The target is a SufE-family Fe-S metabolism protein from Eubacteriales.

Target sequence: MEERADIFYQFFQELIESYRHDILQREDAKELAEKEIGAWNRIRERFGGPRSEEYKLISELTGCILDISCIKQEQLYLQGVKDGIRLKKRIKEIEEGESC

Starting binder, the first template: MEKAVEFLKDKVEHSLYAASEKVGIDVEEEIAKIDGMNPEEKVKSLLKIIKELDANSKGFSPGLKREVRYLKREAEELLKKIQS

This is the structural model for those sequences.
Amino acid sequence: MEERADIFYQFFQELIESYRHDILQREDAKELAEKEIGAWNRIRERFGGPRSEEYKLISELTGCILDISCIKQEQLYLQGVKDGIRLKKRIKEIEEGESC
Amino acid sequence: MEKAVEFLKDKVEHSLYAASEKVGIDVEEEIAKIDGMNPEEKVKSLLKIIKELDANSKGFSPGLKREVRYLKREAEELLKKIQS
Repeated sequence: MEERADIFYQFFQELIESYRHDILQREDAKELAEKEIGAWNRIRERFGGPRSEEYKLISELTGCILDISCIKQEQLYLQGVKDGIRLKKRIKEIEEGESC
Repeated sequence: MEKAVEFLKDKVEHSLYAASEKVGIDVEEEIAKIDGMNPEEKVKSLLKIIKELDANSKGFSPGLKREVRYLKREAEELLKKIQS
């Protein structure tokens, strides 16, 4: 179980990571990353940095948001794969019906 | 160049504090050492930290694991640019 799960998860994670890197090279993604860094800088200036209670609470919230985003990305990717397979099968069924 | 190094440093520091309960108590000391370095040395030191985070990421949340791996790749690419 652990051996097979490790192989599939590694392969899956590397594929998603590759696509994520390509997507993050988009200009709109880079602009948002700069805005995020700026917001973190303002948080540090106001509350005194990562050991402050306020910074920890904000980090906890953004961590939850990132965790949810990670799950959504994986599940949507997998659903897209399933939908693609279903679509290919449906197209073949239509083509076979037409040849009749 | 220096703008990209500062972005990397900020993201690595954030990741260290997010993982601080599991990684250790040296975050402030590690970052302080880096502040005085030139850009190439900063990226090398940050990459060493990121690699250690990645190697010890078993207990991290899915999002933190993903961010650490992203930063590792970003640091490697930035280092290549500096050294080319």

Nothing here was tested at the bench: all structures and effects on binding are computed predictions.

The first variant, H14N with R66E, is predicted to be tolerated, and the template stays as it is. Binder N14 still rests against target W40 and hydrogen-bonds to target R44 and Y55. Binder E66 replaces a close approach of like charges with a salt bridge to target R20. Both changes look chemically reasonable, but together they bring no net gain.

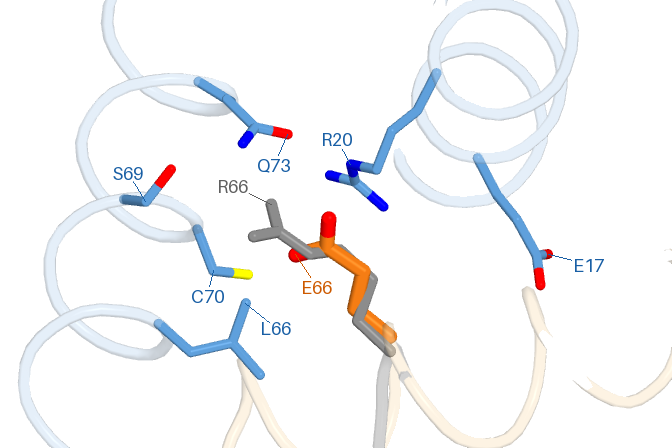
R66E, with the old side chain in gray, the new one in orange, and target residues including E17, R20 and C70 in blue. Here and below, any dashes link polar atoms that lie close in one sampled model; some don't hold up in repeat predictions, and the text doesn't count them.

Pairing E67F with R73L is predicted to be damaging. In the template, E67 grazes target L66 and R73 lies against target H21. With both charges on binder helix 4 replaced by hydrophobic groups, the binder cannot be placed reliably, so there are no new contacts to interpret.

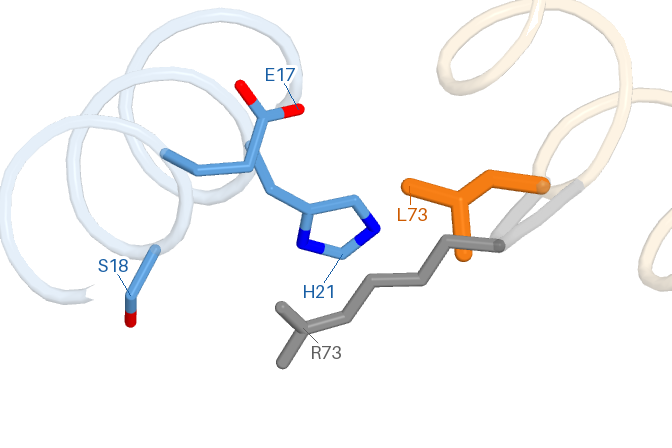
R73L beside target E17, S18 and H21.

P62I with R69N is predicted to be advantageous, and this variant becomes the template. Where proline only brushed target D67 and C70, isoleucine packs against both. Binder N69, like the arginine before it, hardly reaches target E17. The added packing is the likelier cause, although neither edit is isolated and binder H14 and Y17 also gain contacts.

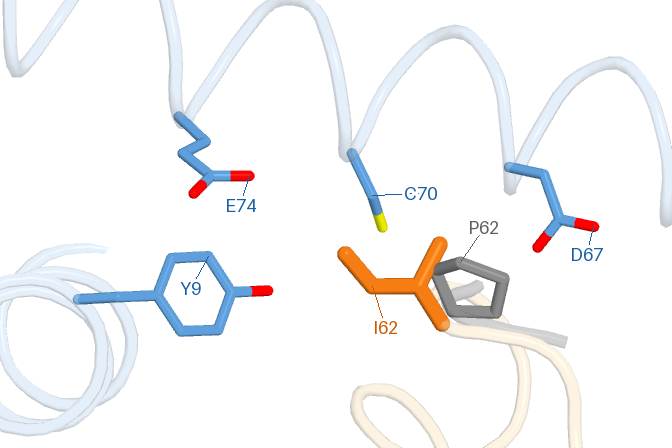
P62I among target Y9, D67, C70 and E74.

The combination of I62V, E67D and E74V is predicted to be damaging and yields no dependable binding mode. It shortens side chains that each have a role in the template: I62 packs against target D67 and C70, E67 pairs with target R20, and E74 hydrogen-bonds to target Q25. Any of the edits could be responsible.

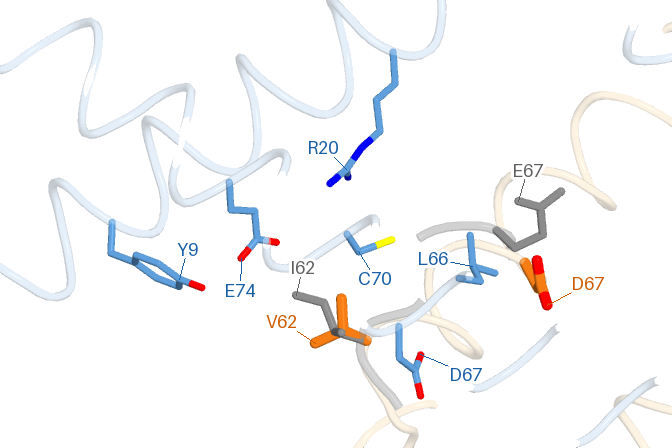
I62V and E67D near target R20, D67 and C70.

A variant carrying D26T and Y70N is predicted to be damaging. Threonine in the binder's loop gives up the salt bridge to target R51. Binder N70 stays against target L24 but trades ring packing on target H21 for a hydrogen bond. Binder E13 and H14 lose polar contacts too, so the cost may be spread out.

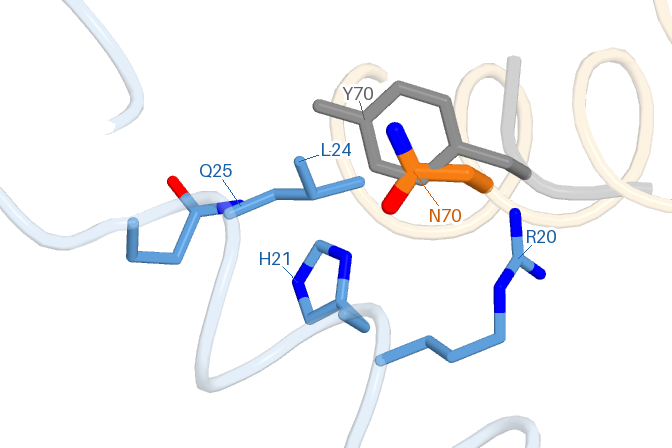
Y70N with target R20, H21, L24 and Q25.

Introducing E21W and E67W is predicted to be damaging. Binder W21 only skims target K56, as the glutamate did, while W67 forfeits the salt bridge to target R20 and finds no lasting partner. The large rings appear to add no packing that would repay the lost charge pair.

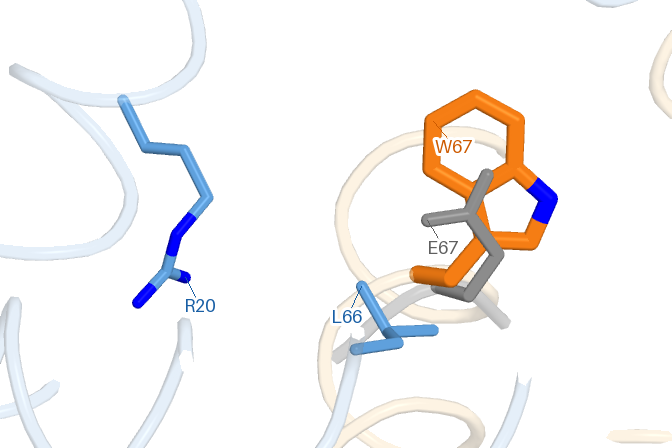
E67W next to target R20 and L66.

D10A plus Y70Q is predicted to be tolerated, without being carried forward. Alanine retains only a faint contact with target I37, and glutamine keeps the tyrosine's packing on target L24 but not on H21. An aromatic ring at binder position 70 therefore seems dispensable.

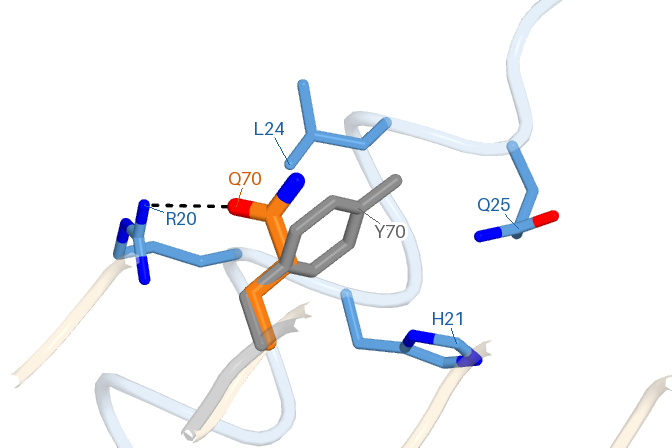
Y70Q alongside target R20, H21, L24 and Q25.

The variant with H14W and I62W is predicted to be damaging. The binder shifts on the target: W14 leaves the histidine's site at target W40 and Y55 for K56, S59 and E60, and binder W62 moves from target D67 and C70 to Y9 and Q13. One or both original sites probably lack room for tryptophan.

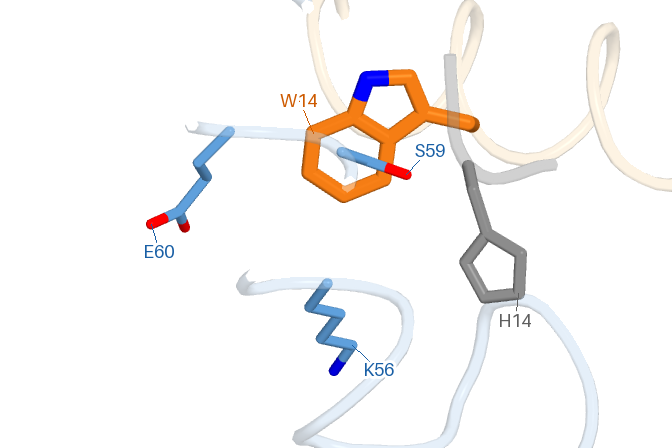
H14W near target K56, S59 and E60, with the old binder superimposed on the new pose.

E13D together with E74W is predicted to be damaging. The shorter binder D13 preserves the salt bridge to target R44, whereas binder W74 loses the hydrogen bond to target Q25 and merely grazes H21. That points toward position 74, though binder H14 and Y17 lose hydrogen bonds as well.

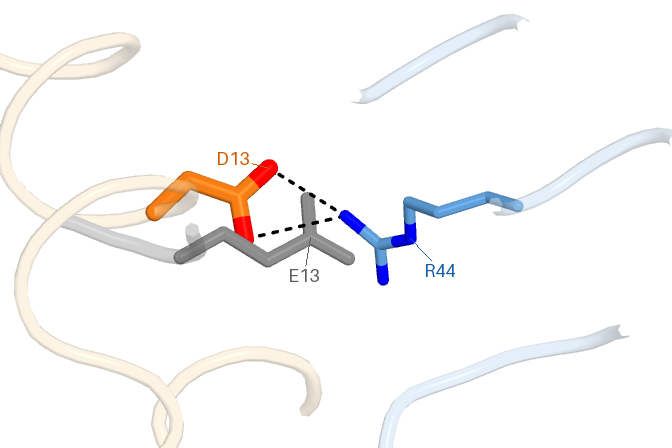
E13D and target R44.

Combining H14N with E74K is predicted to be severely damaging, and no credible complex emerges. The template uses H14 against target W40, N41 and Y55, and its own E74 against target Q25. Because H14N was tolerated earlier, the charge reversal is the stronger suspect, but that comparison involved a different template and partner edit.

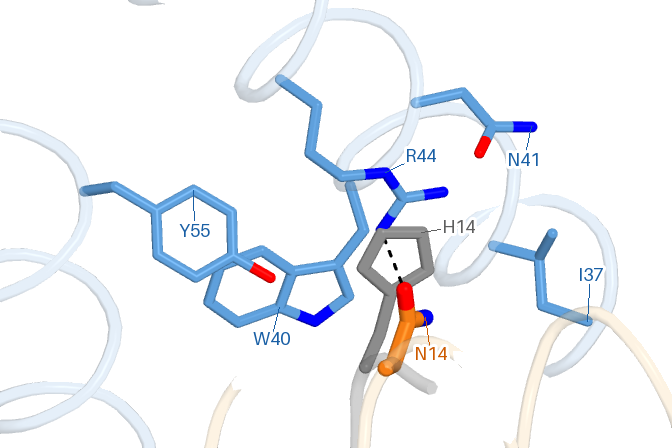
H14N amid target W40, N41, R44 and Y55.

The set F7N, D26N and Y70H is predicted to be tolerated, leaving the template unchanged. Binder N7 keeps target I37 but releases A33 and E34, binder N26 drops the salt bridge to target R51, and binder H70 still meets target L24. A new salt bridge from binder K3 to target E34 may offset the losses.

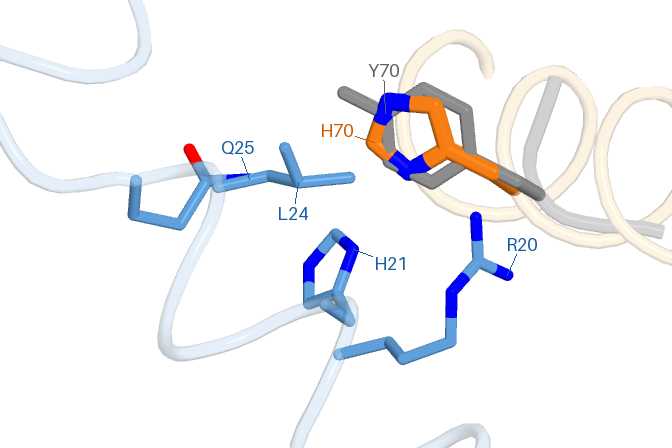
Y70H by target R20, H21, L24 and Q25.

A variant with F7L, D10A and E21D is predicted to be advantageous and takes over as the template. Leucine covers less than phenylalanine but keeps target E34, alanine sits against target I37, and aspartate lets go of a marginal contact with target K56. Binder K3 and Y17 pick up target E34 and R51, respectively, while other contacts disappear. This exchange does not clearly explain the gain.

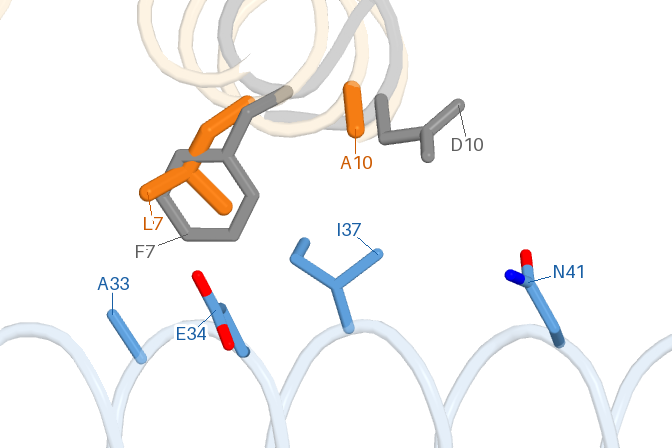
F7L and D10A with target A33, E34, I37 and N41.

Making S61Y, G63V and E77N together is predicted to be severely damaging. In the template, S61 and the backbone of G63 both hydrogen-bond to target D67, and binder E77 leans on target H21. The variant has no trustworthy placement, plausibly because bulkier side chains obstruct the close approach to target D67.

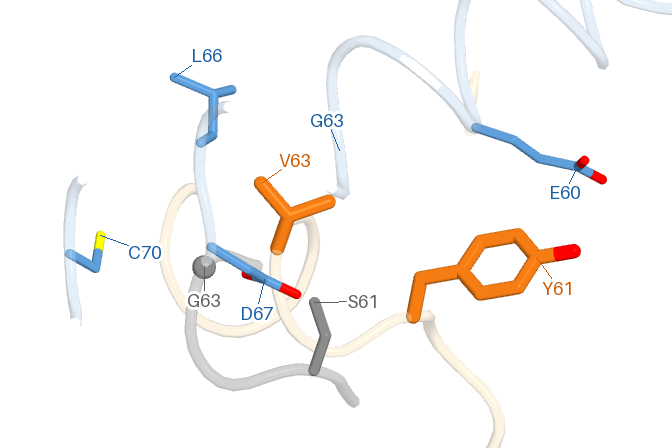
G63V and S61Y near target E60, L66, D67 and C70.

I34V with I50A and L64E is predicted to be advantageous, and all three enter the template. Binder positions 34 and 50 have no lasting target contact before or after, and position 64 remains at the fringe of target L66 and D67. The benefit may be indirect, since binder H14 regains packing on target Y55 and binder E67 its salt bridge to target R20.

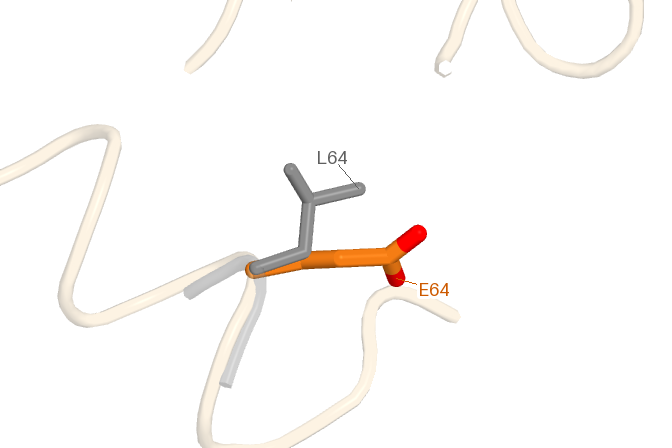
L64E, with no target residue near enough to draw.

The variant bearing L7M, A10E and I62K is predicted to be damaging. Methionine extends its packing to target I37, which binder position 10 continues to touch. Lysine keeps target C70 and gains a salt bridge to target E74, but no longer packs on D67. The new charge pair may be a poor substitute for isoleucine's fit, though the other edits could contribute.

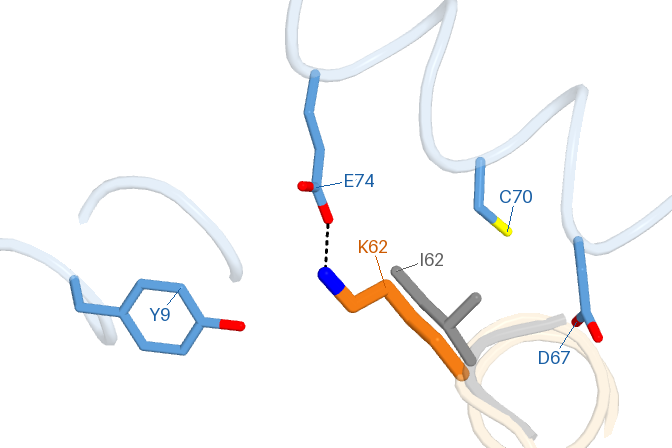
I62K beside target Y9, D67, C70 and E74.

E67D paired with E74S is predicted to be damaging. Binder D67 still forms the salt bridge to target R20, but serine falls short of the hydrogen bonds that glutamate made to target H21 and Q25. Lost reach at binder position 74 is the simplest reading.

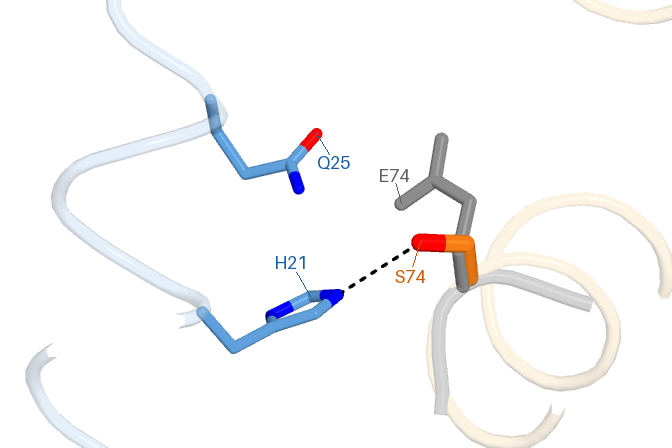
E74S with target H21 and Q25.

Applying E67Q, N69R and E74N is predicted to be damaging. Glutamine reduces the salt bridge with target R20 to a hydrogen bond, and binder N74 loses the bonds to target H21 and Q25. Arginine replaces a hydrogen bond to target E17 with a salt bridge, apparently without making up the difference.

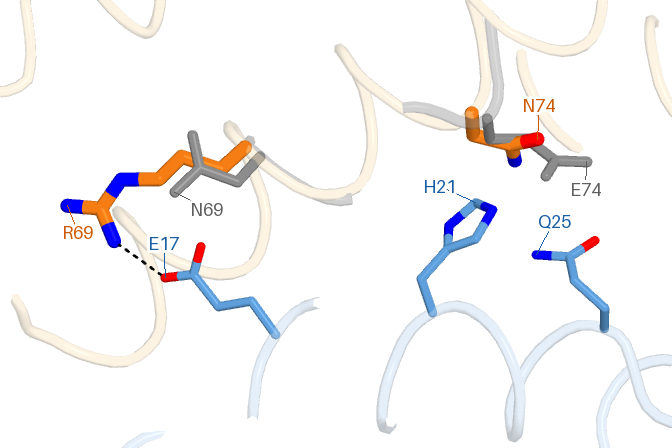
E74N and N69R alongside target E17, H21 and Q25.

A19V with S20G is predicted to be advantageous and gives the new template. Neither new residue holds a target contact, and the old serine only brushed target R51. Elsewhere, binder D21 now pairs with target R51 and binder I62 reaches target I71, while binder E13 loses target R44. A small adjustment in how the helices sit may account for the gain.

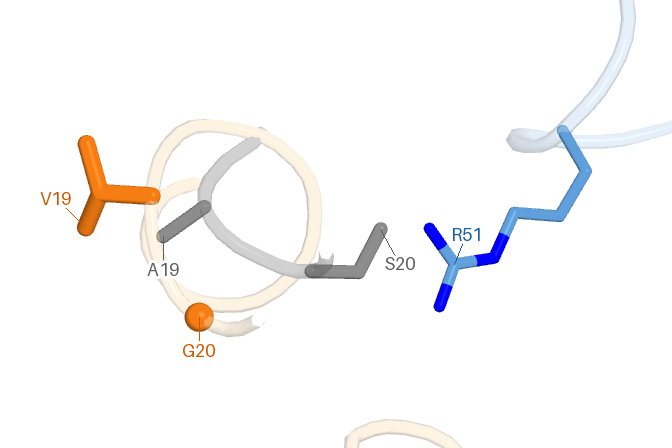
S20G and A19V near target R51.

The combination A4E, L7K and N69R is predicted to be damaging. Binder position 4 stays off the interface. Lysine leaves target A33 for I37 and pairs with target E34, while arginine swaps asparagine's packing and hydrogen bond on target E17 for a salt bridge. Binder I62 and R66 lose contacts, which may outweigh the new charge pairs.

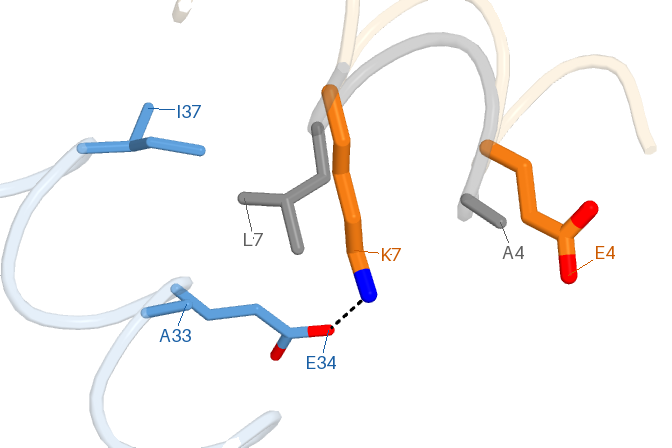
L7K and A4E with target A33, E34 and I37.

The best design overall is the template produced by A19V and S20G, which also carries F7L, D10A, E21D, I34V, I50A, P62I, L64E and R69N. Relative to the start, this set is predicted to be strongly advantageous, and its interface is modelled with confidence.

Final sequence: MEKAVELLKAKVEHSLYAVGDKVGIDVEEEIAKVDGMNPEEKVKSLLKIAKELDANSKGFSIGEKREVNYLKREAEELLKKIQS

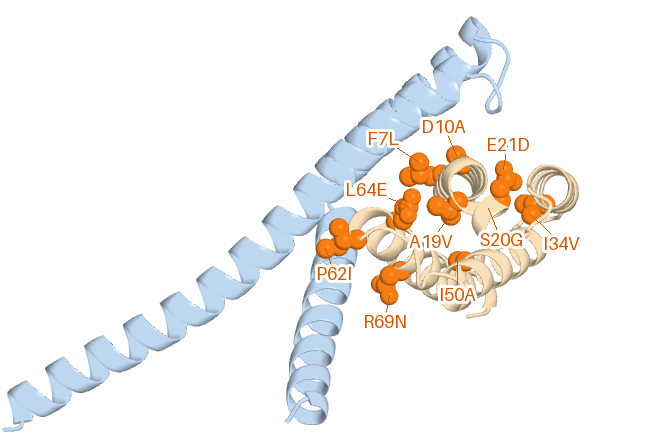
The whole final complex, with the target in pale blue, the binder in pale orange and side chains that differ from the start as orange spheres.

The predictions favor a binder whose helix 4 begins snugly against target D67. That means small residues at binder S61 and G63, which hydrogen-bond to it, and isoleucine at 62 to pack on target D67, C70 and I71. Further along, they favor polar side chains with enough reach: binder E67 for target R20, and binder E74 for target H21 and Q25. Every variant replacing either glutamate fares worse, although each carries other edits too. Binder R66, N69 and R73 gather around target E17, with the arginines also pairing with target E74 and E14, respectively. Binder position 70 is more permissive, with tyrosine, glutamine or histidine lying against target L24.

On binder helix 1, the favored arrangement puts modest hydrophobic residues, L7 and A10, against target A33, E34 and I37, with binder K3 pairing with target E34. Binder H14 fits at target W40 and Y55, binder Y17 covers target P50 and R51, and acidic binder residues at 21 and 28 complement that arginine.

The predictions argue against added bulk at binder positions 14 and 61 to 63, against hydrophobic replacements for the charged contacts of helix 4, and against shortening binder E74 or reversing its charge. They do not reliably reward an extra salt bridge, whereas edits with little direct target contact can be advantageous.